Student: The target is a helix-turn-helix protein from Burkholderiales.

Target sequence: MDNKNTATQQASARQLIADIKAATGLSEAQIAKRLGISQPTVNRIVNGQGDCKTSTWMAITVLHQQVCLRPAPGNH

Starting nanobody sequence: QVQLQESGGGLVQAGGSLRLSCAASGRTDSISAIGWFRQAPGKEREFVATVNSRTGYLVYADFVKGRFTLSRDNAKNMVYLQMNSLKPEDTAVYYCGAIDIRGGSIVGDYIDYWGQGTQVTVSS

Structure prediction before any mutation:
């Protein structure tokens, strides 16, 4: 959304992907396919490298809610 | 290529218990996760509980933790949902759903196989 929330979205996206992997057993490539983004993009998010667009963060949030609904730390 | 068949639903009084079963058959070797979802009248289908088929890691939705227990019998390709302390709010059709590592062609629906559902009705 705005610049002050970018680091928070990155940290949340990383944790959400970790939760998805643990709950579903899907690889990063399989998660990327379901999100409609590239596997390198997922890998960068997992490793804390590069930006996470708001649209990507929202898609990860939707997937997480559908397969492992659990409160993220400090949120939400 | 995978078939899911639920059973064990029915009518129960508040405070009671039910055990749901899901039998998986077909090409089950590609299933990476399997679990339970529910849909109450007028609501969207919602996650209840899943198990990672490789690690056995369990995830429960907040609203059911402590009351429901997911377990499995890998030899029989069975997944169970033990539901205790049932409330009228738990009234819903309960679905078994599974995730296939070979799936993922459609954005917005991440469960690759669904059973037909089993009705759970909790009366007050």
């Amino acid at each position: 959304m705005d610049n002050k929330n970018t680091a928070t979205q990155q940290a949340s996206a990383r944790q959400l992907i970790a939760d998805i992997k643990a709950a579903t057993g899907l690889s990063e490539a399989q998660i990327a396919k379901r999100l409609g983004i590239s596997q390198p993009t997922v890998n960068r998010i997992v490793n804390g490298q590069g930006d996470c667009k708001t649209s990507t963060w929202m898609a990860i949030t939707v997937l997480h809610q559908q397969v492992c609904l659990r409160p993220a730390p400090g949120n939400h | 290529q995978v078939q899911l068949q639920e059973s064990g639903g029915g009518l129960v009084q508040a405070g009671g218990s039910l055990r749901l079963s899901c039998a998986a058959s077909g090409r089950t070797d590609s299933i990476s996760a399997i679990g339970w979802f529910r849909q109450a009248p007028g609501k969207e289908r919602e996650f209840v509980a899943t198990v990672n088929s490789r690690t056995g890691y369990l995830v429960y939705a907040d609203f059911v933790k402590g009351r429901f227990t997911l377990s499995r019998d890998n030899a029989k390709n069975m997944v169970y949902l033990q539901m205790n302390s049932l409330k009228p709010e738990d009234t819903a059709v309960y679905y078994c759903g599974a995730i296939d590592i070979r799936g993922g062609s459609i954005v917005g629906d991440y469960i690759d196989y669904w059973g037909q559902g089993t009705q759970v009705t909790v009366s007050s």

All structures and binding outcomes here are computed predictions, not measurements.

Does the S32R+G104A design represent an improvement in binding to the target?

Tutor: No, a large predicted regression. In the starting template, binder Ser32 hydrogen-bonds to the backbone of target Thr24, while binder Gly104 only grazes target Lys33 and Arg34. The variant cannot be placed reliably on the target. Arginine may be too bulky for the serine's spot, but either mutation could be responsible.

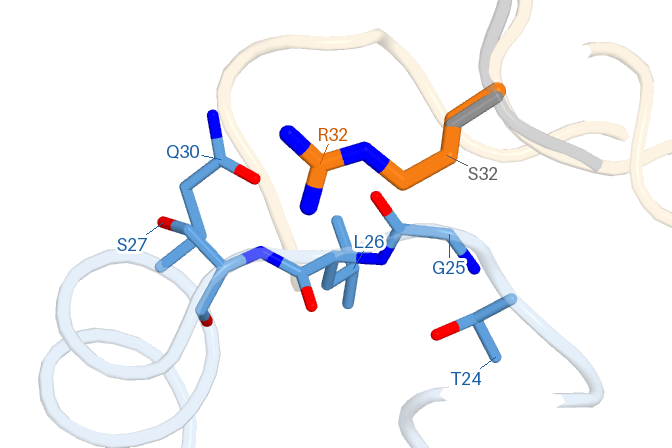
S32R laid onto the template's pose, with the old side chain gray, the new one orange, and target residues including Thr24, Gly25 and Leu26 blue. These views use one predicted model apiece and draw its polar contacts as dashes; some don't hold up in repeat predictions, and the text doesn't count them.

Student: If Y57R+I111V were the only difference from the template, would binding remain the same?

Tutor: No, it is predicted to decrease. Binder Tyr57 rests against target Ala22 and hydrogen-bonds to target Arg70, and binder Ile111 brushes target Val67. The new contacts are uncertain, though an arginine facing Arg70 could bring charge repulsion.

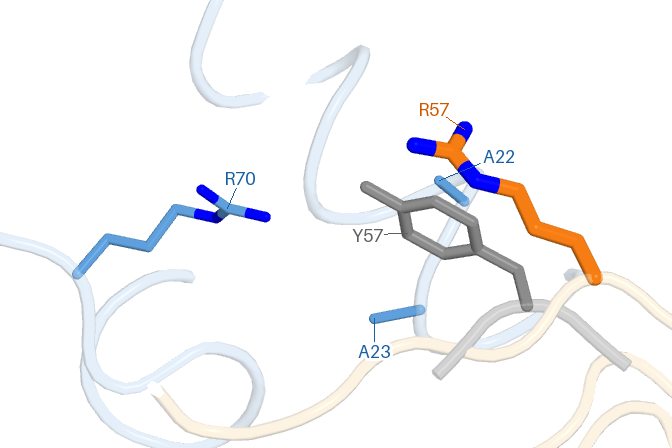
Y57R with target Ala22, Ala23 and Arg70.

Student: If the binder carried D100Y+G103N+G108S+Y110V, would its binding get stronger?

Tutor: No, it is expected to weaken greatly. Binder Asp100 and Tyr110 make backbone hydrogen bonds to target Arg34, as binder Gly108 does to target Gln66, while binder Gly103 is peripheral. The tyrosine also lies against target Arg34, Val62, Leu63 and Gln66. Valine may cover too little of that surface, but no dependable complex emerges and the mutations cannot be separated.

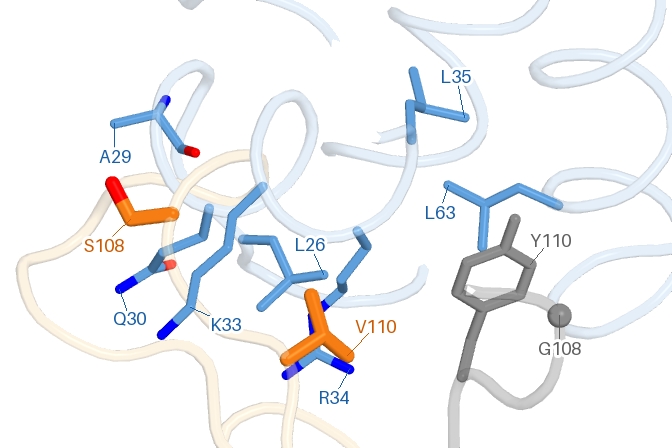
Y110V and G108S laid onto the template's pose, near target Leu26, Arg34 and Leu63.

Student: Is S32Q+V51L+D100G+D112Q worth pursuing for binding?

Tutor: No, it is predicted to bind far worse, with no clear docking arrangement. Glutamine removes the charge behind binder Asp112's salt bridge to target Arg34, and binder Ser32 is replaced again. Glycine at 100 might also loosen the binder's CDR3 loop. Binder Val51 has only marginal contact with target Ala23 to lose.

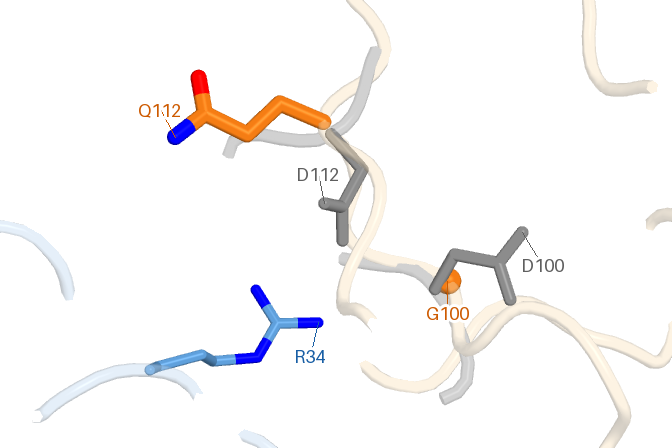
D112Q and D100G laid onto the template's pose, with target Arg34.

Student: Does Y57F+I111F improve binding?

Tutor: No, the prediction is a regression. Phenylalanine keeps the ring of binder Tyr57 but lacks the hydroxyl that presumably bonds to target Arg70, and binder position 111 grows beside target Val67. The variant's placement is too uncertain to say which matters.

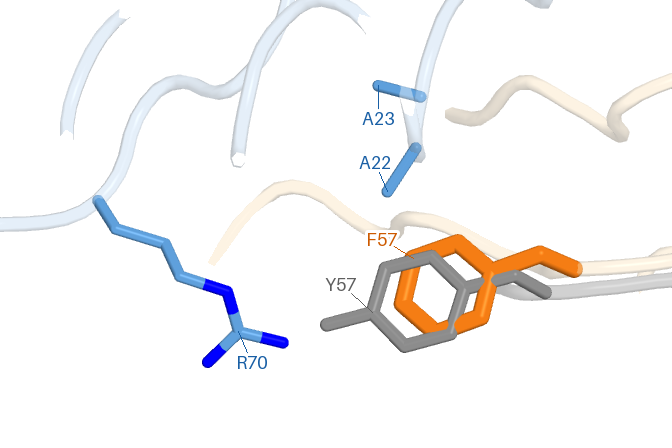
Y57F with target Ala22, Ala23 and Arg70.

Student: With V59I+G108L as the only difference, would binding stay the same?

Tutor: No, predicted binding falls sharply. Binder Val59 sits against target Ala23 and Cys68, and binder Gly108 bonds through its backbone to target Gln66. Extra bulk might crowd either site, or the loop may need glycine's flexibility, but there is no trustworthy structure to check.

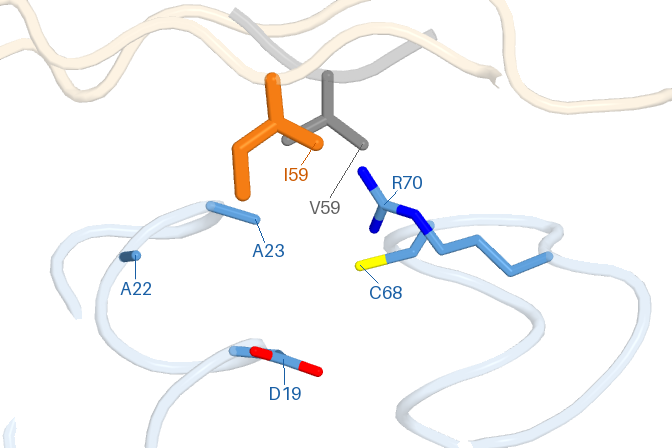
V59I with target residues including Ala23 and Cys68.

Student: If the binder carried Y110F, would it bind more strongly?

Tutor: Yes, binding is predicted to strengthen, and this becomes the template. Binder Phe110 still lies against target Arg34 and Leu63, but trades packing with Val62 and Gln66 for the target's Ile20, Leu26 and Val67. It keeps the backbone hydrogen bond to Arg34 and adds one to Gln66, which binder Phe47 now touches too. Burying a hydroxyl without a partner is costly, so removing it probably lets the ring settle among these nonpolar side chains.

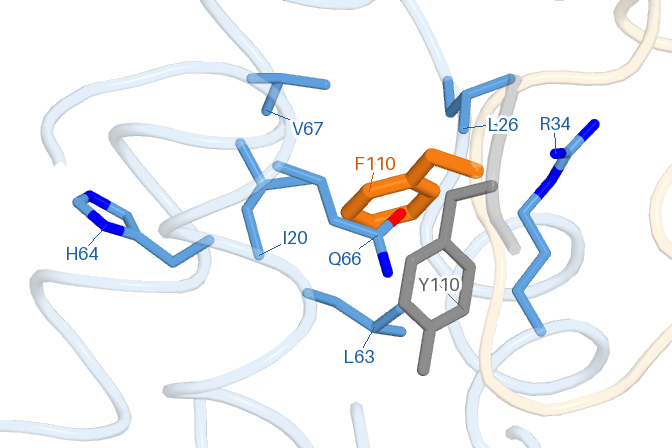
Y110F with target Ile20, Leu26, Arg34, Leu63, Gln66 and Val67.

Student: Is T50I+I101L+D109N+I111W worth pursuing?

Tutor: Yes, its modelled binding is better, and all four mutations join the template. Binder Ile50 presses against target Ala23 and Val67, which threonine scarcely reaches. Binder Trp111 turns a glancing contact into packing against target Gln66 and Val67, with a hydrogen bond to Gln66's backbone. Binder Phe37 also meets Gln66. Binder Leu101 keeps the backbone bond to target Gln30, and binder Asn109 stays peripheral. The contacts point to positions 50 and 111, though neither is tested alone.

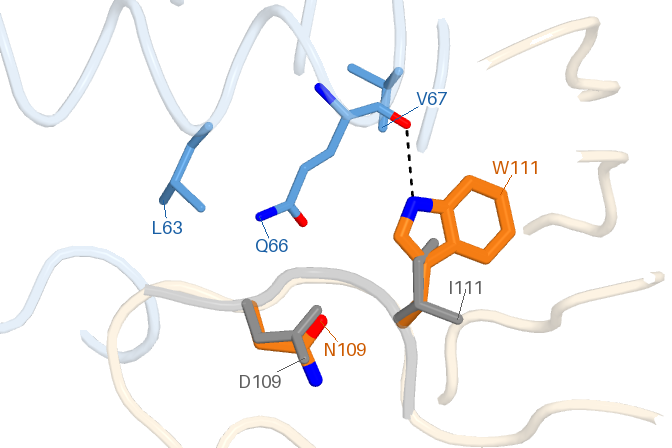
I111W and D109N with target Leu63, Gln66 and Val67.

Student: Does L101F represent an improvement?

Tutor: No, predicted binding is neither better nor worse, so the template stands. Binder Phe101 keeps the hydrogen bond to target Gln30, plausibly because a backbone bond needs no particular side chain. Binder Phe47 loses contact with target Gln66 at no evident cost.

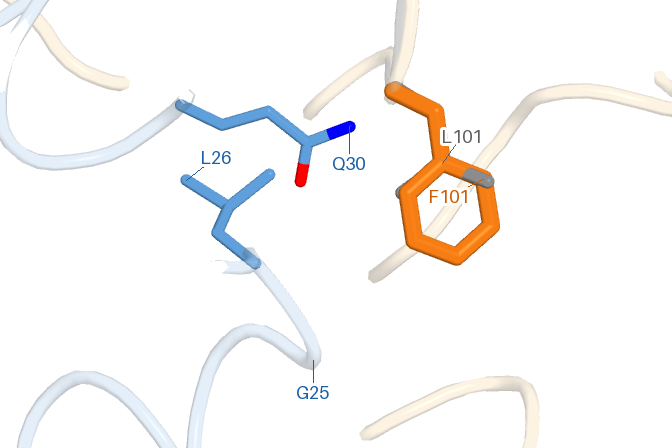
L101F with target Gly25, Leu26 and Gln30.

Student: If G103W were the only difference from the template, would binding remain the same?

Tutor: No, it is predicted to drop steeply. Binder Gly103 skims target Lys33 and Arg34, while tryptophan skims only Arg34, and binder Phe47 again leaves target Gln66. These small changes don't explain the drop. Perhaps the loop needs a backbone shape that glycine adopts more easily.

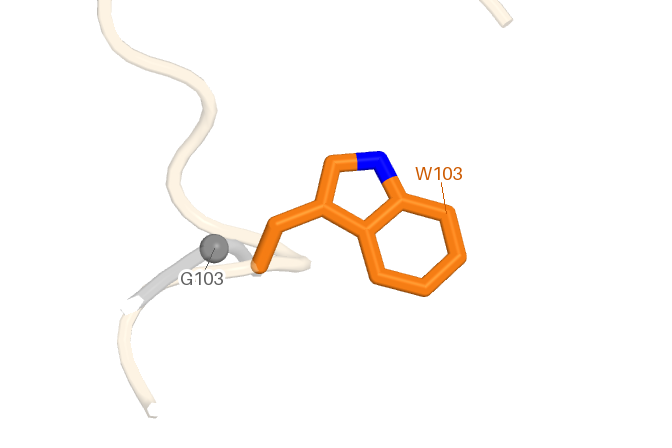
G103W with the old binder laid onto the new pose and no target residue near enough to draw.

Student: Would L101Q+V107N make binding stronger?

Tutor: No, it is expected to weaken instead. Binder Gln101 retains the backbone bond to target Gln30, but binder Asn107 loses valine's contact with target Gly36. Binder Phe110 gains target Thr24, while binder Phe47 loses target Gln66. The missing nonpolar contact at 107 is a plausible cause, though glutamine may contribute.

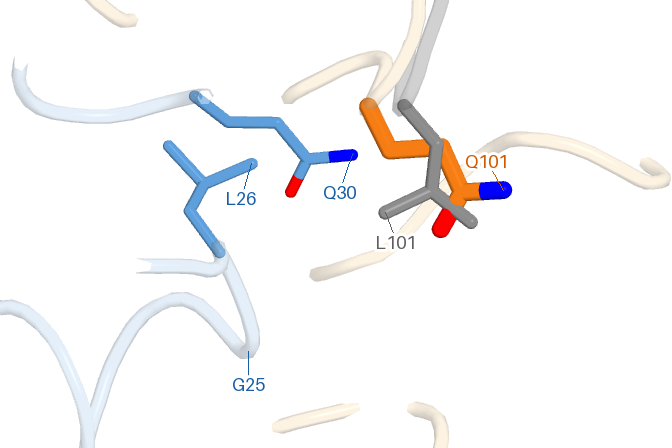
L101Q with target Gly25, Leu26 and Gln30.

Student: Is the L101R+F110M design worth pursuing?

Tutor: Yes, it is predicted to bind better and becomes the template. Binder Arg101 keeps the backbone bond to target Gln30 and also leans against that residue. Binder Met110 retains its backbone bonds and its contacts with target Ile20, Leu26, Leu63 and Val67, exchanging packing against Arg34 for Gln66. Binder Trp111 gives up its own packing against Gln66. Flexible methionine may mould to this patch better than a rigid ring, but the gain belongs to the pair.

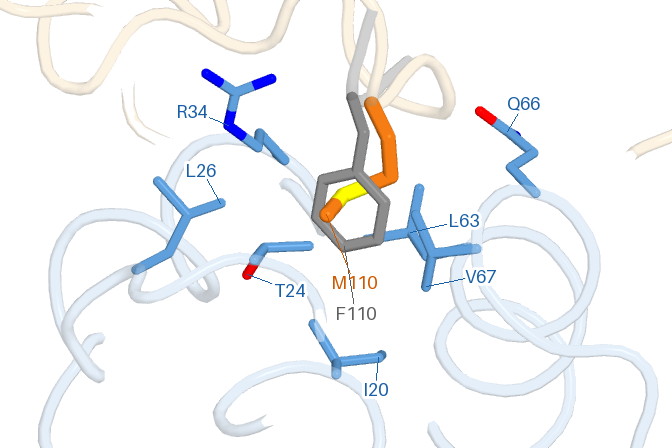
F110M with target residues including Ile20, Leu26, Leu63, Gln66 and Val67.

Student: Does R101L+M110Y improve binding to the target?

Tutor: No, it is a large computed regression. Binder Leu101 still engages target Gln30 and adds Leu26. Binder Tyr110, however, packs only against target Arg34 and Leu63, losing Ile20, Leu26, Gln66 and Val67. Binder Ile50 also loses Val67, and binder Phe47 swaps target Gln66 for Leu69. Since leucine served in the previous template, the likelier culprit is tyrosine, whose hydroxyl again seems unsuited to this patch.

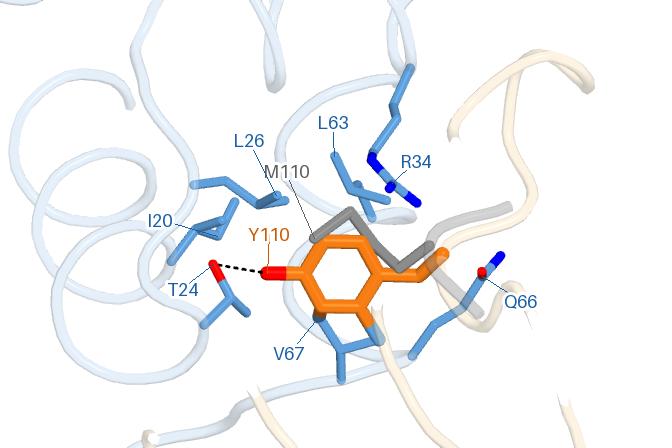
M110Y with target residues including Ile20, Leu26, Arg34, Leu63 and Val67.

Student: If N52M were the only change, would binding hold steady?

Tutor: No, it is predicted to decrease greatly. Binder Asn52 hydrogen-bonds to the backbone of target Ala22, and the methionine variant finds no convincing placement. Methionine's side chain cannot donate that bond, which suggests the short polar amide is an anchor.

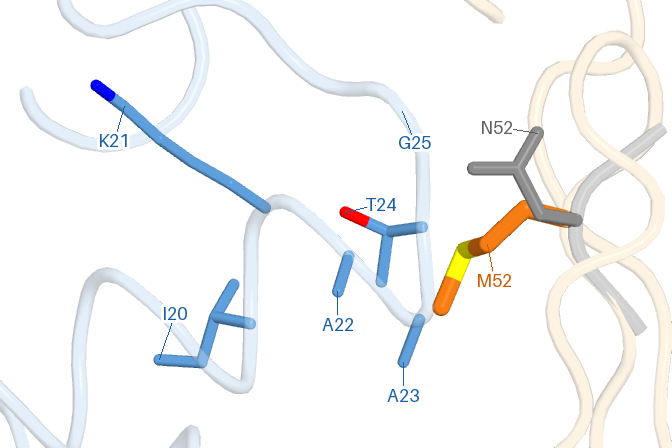
N52M laid onto the template's pose, with target Ile20 through Gly25.

Student: If the binder carried R54Q, would its binding get stronger?

Tutor: No, predicted binding stays about the same, and the template keeps arginine. Binder Arg54 has no consistent target contact, whereas glutamine hydrogen-bonds to the backbone of target Gly25. That bond may merely replace one with water.

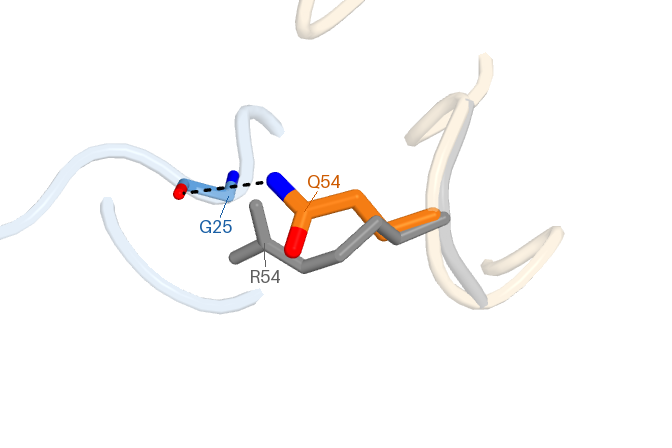
R54Q with target Gly25.

Student: Is D112G worth pursuing for binding?

Tutor: No, it is predicted to bind worse. Binder Asp112's salt bridge to target Arg34 disappears, and glycine offers no lasting contact in return. Binder Arg101 also stops packing against target Gln30, and binder Gly103 loses a backbone hydrogen bond to target Lys33. The charge pair may therefore help position the whole loop.

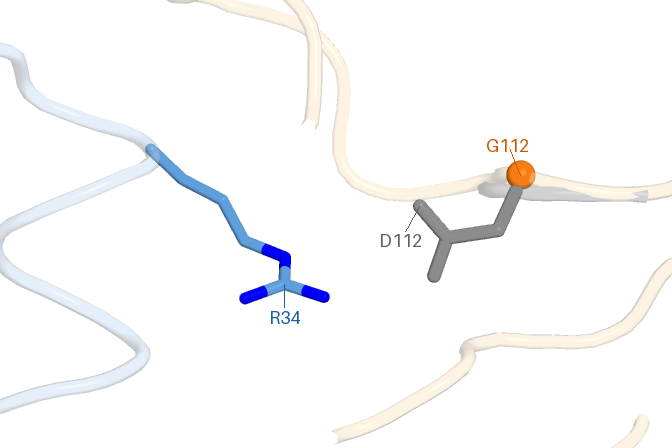
D112G with target Arg34.

Student: Which design comes out best overall?

Tutor: The one carrying T50I+I101R+D109N+Y110M+I111W relative to the start. Its predicted binding is far better than the starting design's, and its interface is modelled with confidence.

Final sequence: QVQLQESGGGLVQAGGSLRLSCAASGRTDSISAIGWFRQAPGKEREFVAIVNSRTGYLVYADFVKGRFTLSRDNAKNMVYLQMNSLKPEDTAVYYCGAIDRRGGSIVGNMWDYWGQGTQVTVSS

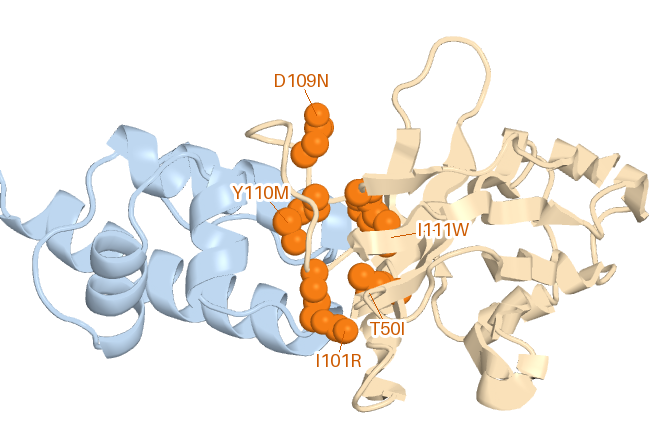
The whole final complex, with the target pale blue, the binder pale orange and the side chains that differ from the start as orange spheres.

Student: What does this target want from a binder?

Tutor: The predictions favor a nonpolar side chain at binder position 110, methionine or phenylalanine, reaching target Ile20, Leu26, Leu63 and Val67. Binder Ile50 and Trp111, favored as part of a group, extend that cover over target Ala23 and Val67, alongside binder Phe47, Val59 and Ile99 on the neighboring surface.

Around this core, they favor specific polar partners: binder Asn52 for the backbone of target Ala22, and acidic binder Asp112 for target Arg34. The binder's CDR3 backbone also bonds to target Gln30, Lys33, Arg34 and Gln66, and within that loop position 101 accepts several side chains.

They argue against tyrosine at binder position 110, tryptophan in place of Gly103, and losing the amide at 52 or the charge at 112. Keeping binder Ser32, Tyr57, Val107 and Gly108 also looks prudent, although that evidence comes only from combined mutations.